A binder to a largely helical surface has to cover exposed aromatic and aliphatic side chains while finding partners for the polar groups among them. That is the problem a nanobody faces on human small ribosomal subunit protein uS3m. Every structure and effect on binding described here comes from computation, not experiment.

Target sequence: KNRAARVRVSKGDKPVTYEEAHAPHYIAHRKGWLSLHTGNLDGEDHAAERTVEDVFLRKFMWGTFPGCLADQLVLKRRGNQLEICAVVLRQLSPHKYYFLVGYSETLLSYFYKCPVRLHLQTVPSKVVYKYL

Starting nanobody: EVQLLESGGGEVQPGGSLRLSCAASGFTGLYSVDSWYRQAPGKQREWVSVITQGGRTDYAESVKGRFTISRDNAKNTLYLQMSSLRAEDTAVYYCAKMELDPNFRLGEYWGQGTLVTVKP

Computed backbone of the complex, before any changes:
């Protein structure tokens, strides 16, 4: 990382959180390597539909858990079930996390007409995601 | 009007038991989560237990195995059965509800608290 017209005493290695590194407007441009579903397999139908769903799910999670996501999401389609695996920071009261999980599962299950499960793991706050 | 009203607090000897109740009224929500918190004198409020609308429960490590959260949907009442009480359990206990109402508005509601004292 370079700062124009400034003394560069560090190598530009600034620690950032996940949200600082992944602005919401870039969600659709990012590679979907962490999406585990049959649409990524050679010869499978509906790849475009699954890609749109993956982008929506990532944006939904980003908006529903603001400031809380510690790492990229893993999205899995297993049979007719959608699983969302996330690592979140311990920033909110536990009852708020339980509420948001139930809220998200209910809303997404209604919207996609299939069972949705969220698997959350919590980590201590202020987790460094990477250095820039 | 949305109200949460705790009751059942009091004095108990170490090792004793109490059951706290939280009567809820005025809630018409689509989805909710119920919980218990406590606050000891001079300390921050801490989470004790949670029960989801689907019946999933969880507990703080300090109370696991001693406290049991439950809910009677017919009476709109949340309970906390406390057993094997210790001096460090002395606190004002609060019930809390997080609700999504029919107008899709999120609400967080707290009761007034009920005092539990574990005397030596």
């Amino acid at each position: 990382k370079n700062r124009a017209a400034r003394v560069r005493v560090s190598k530009g290695d600034k620690p950032v959180t996940y949200e600082e590194a992944h602005a919401p407007h870039y969600i659709a441009h990012r590679k979907g390597w962490l999406s585990l579903h049959t649409g990524n397999l050679d010869g499978e139908d509906h790849a475009a539909e699954r890609t749109v769903e993956d982008v929506f799910l990532r944006k939904f999670m980003w908006g529903t858990f603001p400031g809380c996501l510690a790492d990229q999401l893993v999205l899995k389609r297993r049979g007719n079930q959608l699983e969302i695996c996330a690592v979140v920071l311990r920033q909110l009261s536990p009852h708020k996390y339980y509420f948001l999980v139930g809220y998200s599962e209910t809303l997404l299950s209604y919207f996609y007409k299939c069972p949705v499960r969220l698997h959350l793991q919590t980590v201590p706050s202020k987790v460094v995601y990477k250095y820039l | 009007e949305v109200q949460l009203l705790e009751s059942g607090g009091g004095e108990v000897q170490p090792g004793g038991s109490l059951r706290l109740s939280c009567a809820a009224s005025g809630f018409t929500g689509l989805y909710s989560v119920d919980s218990w918190y406590r606050q000891a004198p001079g300390k921050q409020r801490e989470w004790v237990s949670v029960i989801t609308q689907g019946g999933r429960t969880d507990y703080a490590e300090s109370v696991k195995g001693r406290f049991t959260i439950s809910r009677d949907n017919a009476k709109n009442t949340l309970y906390l059965q406390m057993s094997s009480l210790r001096a460090e359990d002395t606190a004002v206990y609060y019930c809390a509800k997080m609700e999504l109402d029919p107008n899709f508005r999120l609400g967080e509601y707290w009761g007034q608290g009920t005092l539990v004292t574990v005397k030596p």

Numbering is sequential along each chain and follows no antibody scheme. Each variant is built on the baseline, the best design so far, and its substitutions carry forward only if it replaces that baseline.

## Y31Q and S35N

In the binder's CDR1, Y31 lies against target F99 and G102, and S35 against target H95. With both substituted, computed binding goes down. No reliable pose emerges, so lost aromatic packing and crowding near the histidine are only possible explanations.

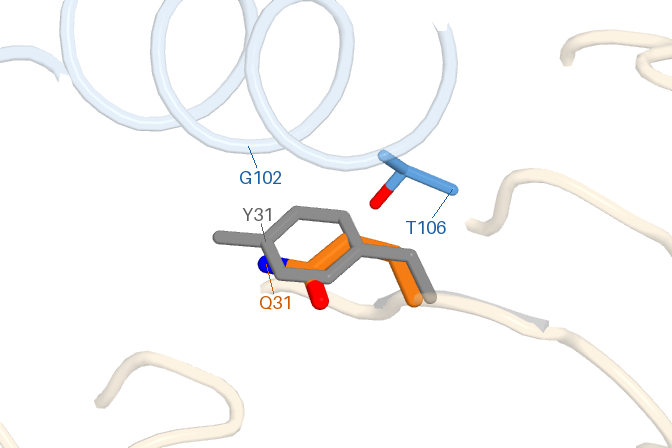
Y31Q is shown with target G102 and T106, with the old side chain gray, the new one orange and target residues blue. Only one of the repeated predictions is pictured each time, with dashes for its possible hydrogen bonds; the discussion ignores those that don't recur across predictions.

## L106P

Binder L106, in CDR3, touches target F99. The proline variant outperforms the baseline in silico and replaces it. Proline keeps that contact, while binder M98 reaches target H95, L100 reaches target T106, and framework Y37 hydrogen-bonds to target S93. Binder E108 loses its salt bridge to target K96. Proline restricts the backbone and may hold the loop in a better-fitting shape.

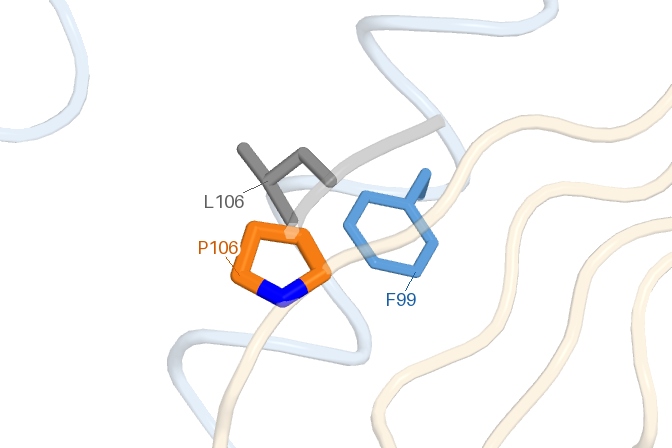
L106P is shown beside target F99.

## F104V

The ring of CDR3 residue F104 rests on target L107 and Y110. Substituting valine leaves computed binding about level. Valine makes no lasting target contact, but the salt bridge from binder E108 returns and binder W110 meets target H95, perhaps compensating.

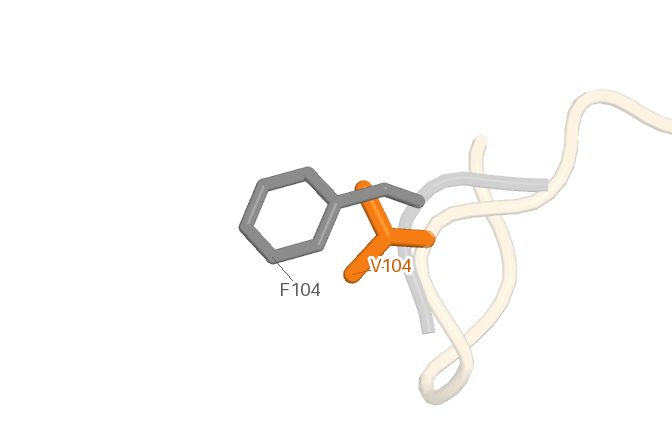
F104V is shown with no target residue close enough to draw.

## D58M

In CDR2, D58 both touches and hydrogen-bonds to target Y98. Methionine here underperforms in silico. It preserves the contact but loses the hydrogen bond, suggesting that the tyrosine's hydroxyl favors a polar partner, although other contacts also shift.

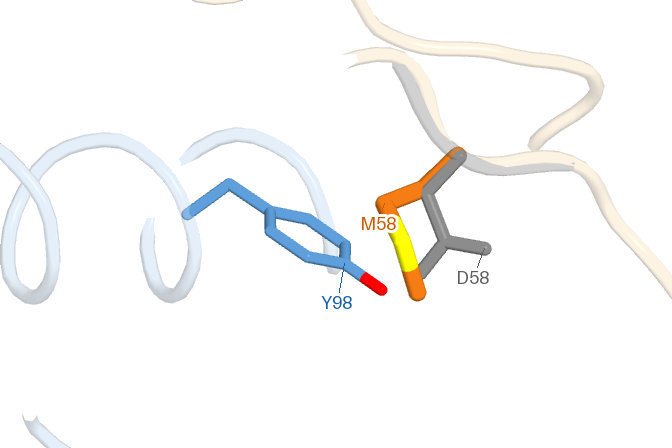
D58M is shown beside target Y98.

## G29S

Binder G29, in CDR1, has no persistent contact with the target. Computed binding is essentially unchanged with serine. The new side chain finds no partner either, consistent with a position outside the interface.

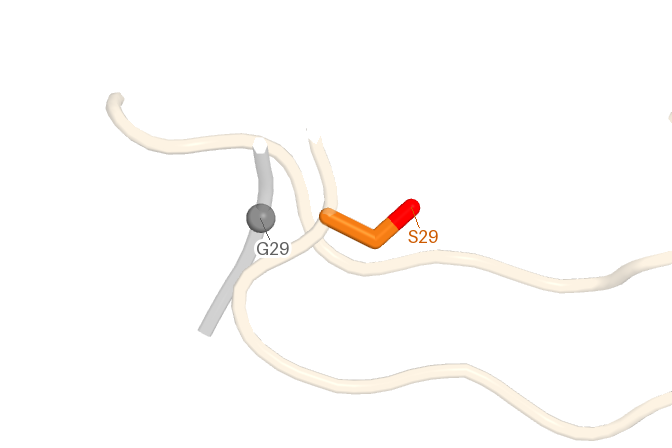
G29S is shown with no target residue within drawing range.

## R56K and L100M

CDR2 residue R56 only grazes target Y98, while CDR3 residue L100 covers target F99, Y103 and T106. Computed binding goes up sharply, and the pair enters the baseline.

Lysine now lies against target Y98, and methionine extends the leucine's footprint to target L107. Binder S35 gains a hydrogen bond to target H95 as Y37 loses its own. Target Y103 gains a hydrogen bond with the backbone of binder F104 and a contact with P106. Flexible, unbranched methionine may let CDR3 settle along the helix, but neither substitution is tested alone.

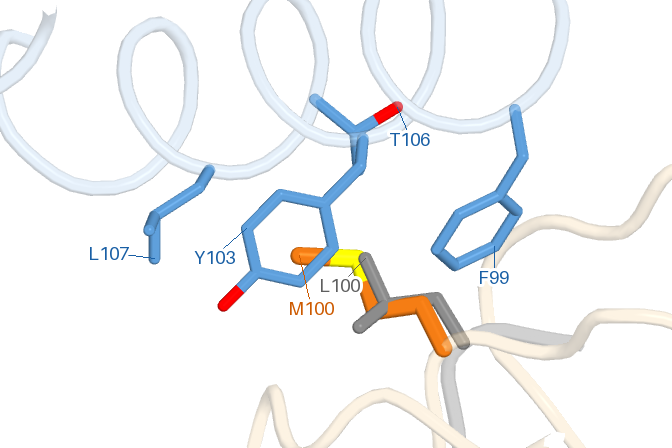
L100M is shown with target F99, Y103, T106 and L107.

## G29S and E99Q

Binder G29 still lacks a stable partner, and E99 in CDR3 just brushes target F99. The variant ties with the baseline in silico. Serine stays unengaged and glutamine remains marginal, so the charge at binder position 99 seems to matter little.

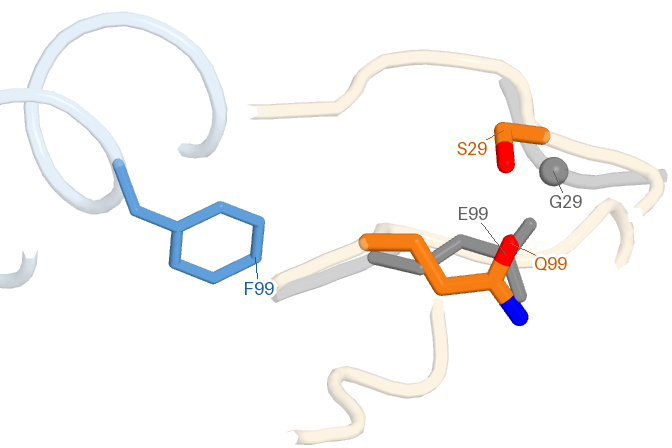
E99Q and G29S are shown with target F99.

## A96H and M98W

In CDR3, A96 skims target H95, and M98 contacts target H95, K96 and F99. Together the substitutions bring computed binding down. The new histidine hydrogen-bonds to target H95 and tryptophan keeps methionine's partners, but binder Y37 loses its packing against target H95 and M100 leaves target F99. The added bulk plausibly displaces useful neighbors.

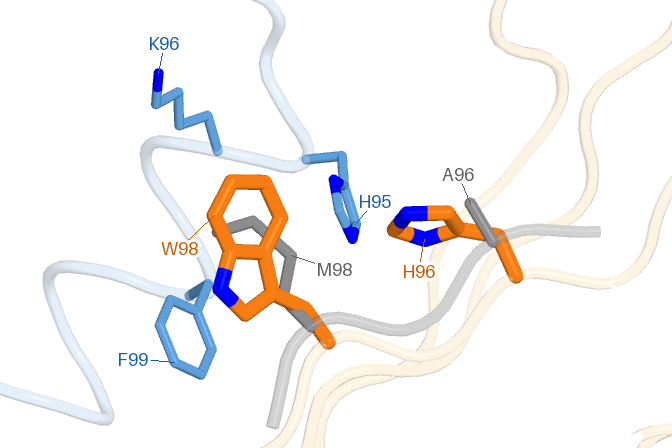
M98W and A96H are shown with target H95, K96 and F99.

## D34E and E108S

CDR1 residue D34 has only glancing contact with target H95, as does CDR3 residue E108 with target H95 and K96. This variant slightly outperforms the baseline in silico and takes its place. Binder E34 remains peripheral, and S108 has no consistent partner. The contacts do not explain the small gain.

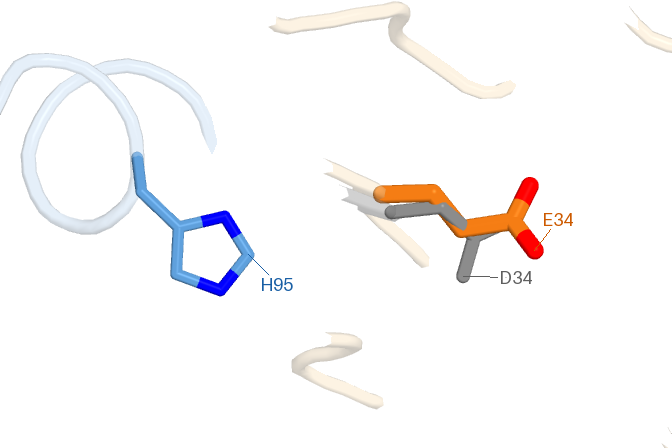
D34E is shown near target H95.

## V33M

Binder V33, in CDR1, nestles against target Y98 and F99. With methionine, computed binding drops steeply. Both rings remain in contact, but binder S35 loses its hold on target H95, and Y37 switches its hydrogen bond from target S93 to H95. The longer side chain probably disturbs a close fit around the histidine.

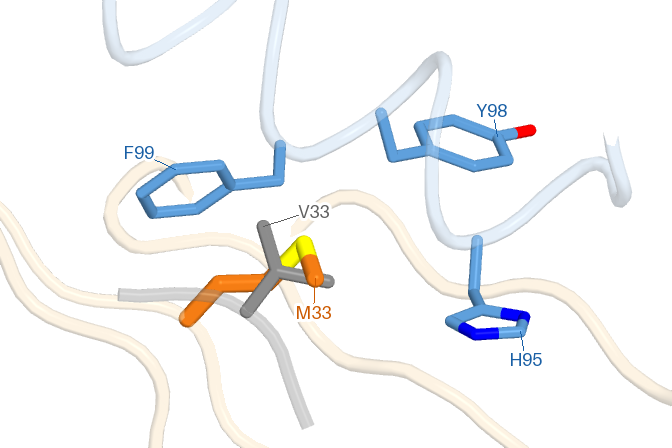
V33M is shown with target H95, Y98 and F99.

## K56Y

In CDR2, K56 lies against target Y98. Tyrosine makes no appreciable difference to computed binding. It touches the same ring, suggesting that this contact does not need a positive charge.

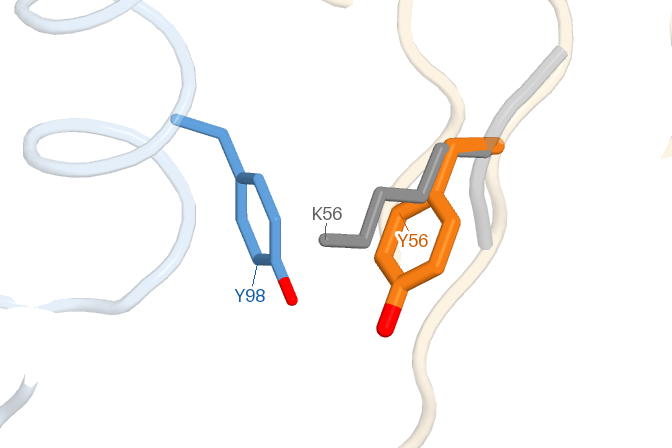
K56Y is shown beside target Y98.

## K97Y and E99D

CDR3 residues K97 and E99 sit at the fringes of target H95 and F99, respectively. The pair underperforms in silico. Both replacements remain marginal, but binder P106 loses contact with target Y103, hinting at an indirect effect on loop shape.

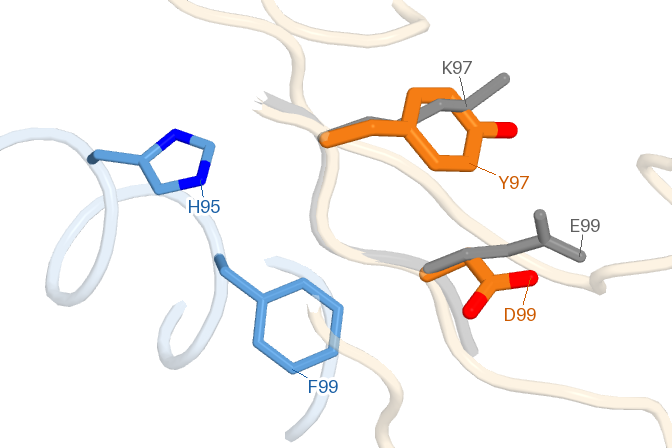
K97Y and E99D are shown with target H95 and F99.

## S35L

The small CDR1 residue S35 sits against target H95 and hydrogen-bonds to it. Computed binding goes down with leucine, which touches the histidine but cannot supply that bond. Binder V33 also loses target Y98, and the contacts of Y37 rearrange. Both lost polarity and extra bulk may contribute.

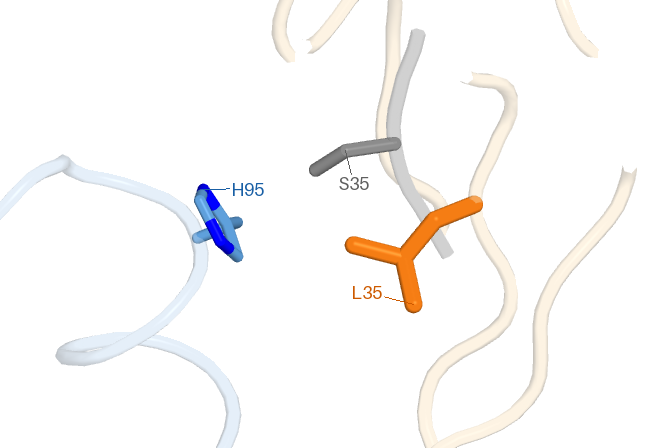
S35L is shown beside target H95.

## T52R and E99Y

CDR2 residue T52 contacts target Y98, while binder E99 scarcely reaches target F99. In silico, the variant underperforms the baseline. Arginine keeps the contact and adds a salt bridge to target E105, the new tyrosine stays peripheral, and binder M100 loses target L107. That lost packing may outweigh the ion pair, though the two substitutions cannot be separated.

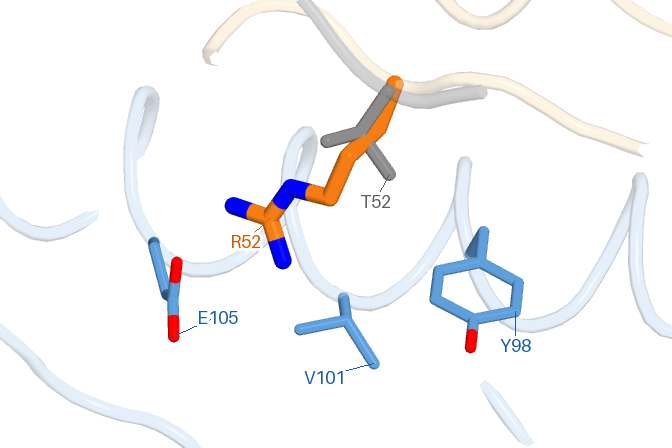
T52R is shown with target Y98, V101 and E105.

## V50F and K56I

Both V50 and K56 in CDR2 lean on target Y98. Substituting them sends computed binding far down. Isoleucine keeps that contact, and phenylalanine spreads onto target P94 and H95 as well. Meanwhile, binder S35 loses target H95 and V33 loses target Y98. Crowding by the new ring is a likely cause, but it is not isolated.

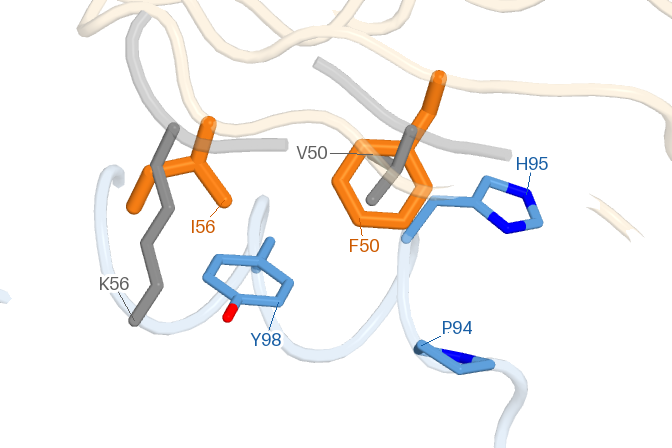
V50F and K56I are shown with target P94, H95 and Y98.

## K56Y and M98I

Binder K56 meets target Y98, and binder M98 spans target H95, K96 and F99. This combination underperforms in silico. Both replacements keep their partners, but binder P106 loses target Y103. Because K56Y alone is neutral, M98I is the probable cause, perhaps because branching near the backbone shifts CDR3.

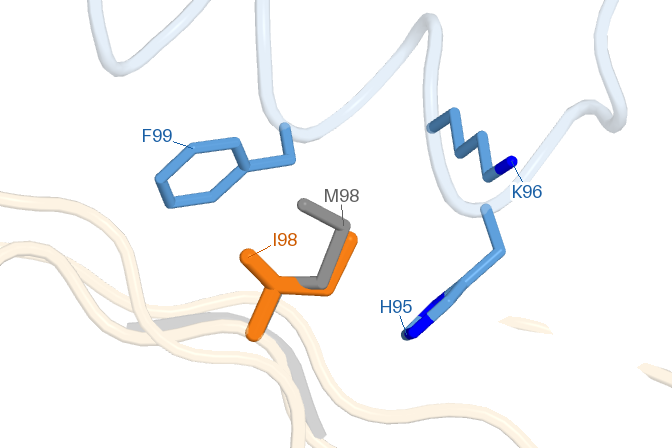
M98I is shown with target H95, K96 and F99.

## What the predictions favor

The best design carries L106P, R56K, L100M, D34E and E108S. It far outperforms the start in silico, and its interface is predicted with moderate confidence.

Final nanobody: EVQLLESGGGEVQPGGSLRLSCAASGFTGLYSVESWYRQAPGKQREWVSVITQGGKTDYAESVKGRFTISRDNAKNTLYLQMSSLRAEDTAVYYCAKMEMDPNFRPGSYWGQGTLVTVKP

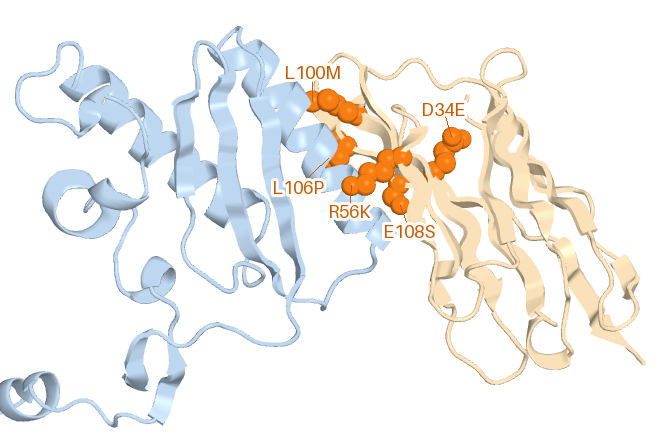
The final complex is shown with the target pale blue, the binder pale orange and side chains that differ from the start as orange spheres.

Along target F99, Y103, T106 and L107, the predictions favor a hydrophobic CDR3, with methionines at 98 and 100 and proline at 106. Binder Y31 also covers target F99, whereas the ring of binder F104 appears replaceable.

Around target H95 and Y98, they favor compact valines at binder positions 33 and 50, with S35 and D58 as hydrogen-bond partners. Framework Y37 and W47 meet target S93 through H95, and lysine or tyrosine serves equally at binder position 56.

The changes to avoid are those that remove these polar partners or add bulk near target H95. In these models, an extra contact is a poor trade when it dislodges neighbors that already fit.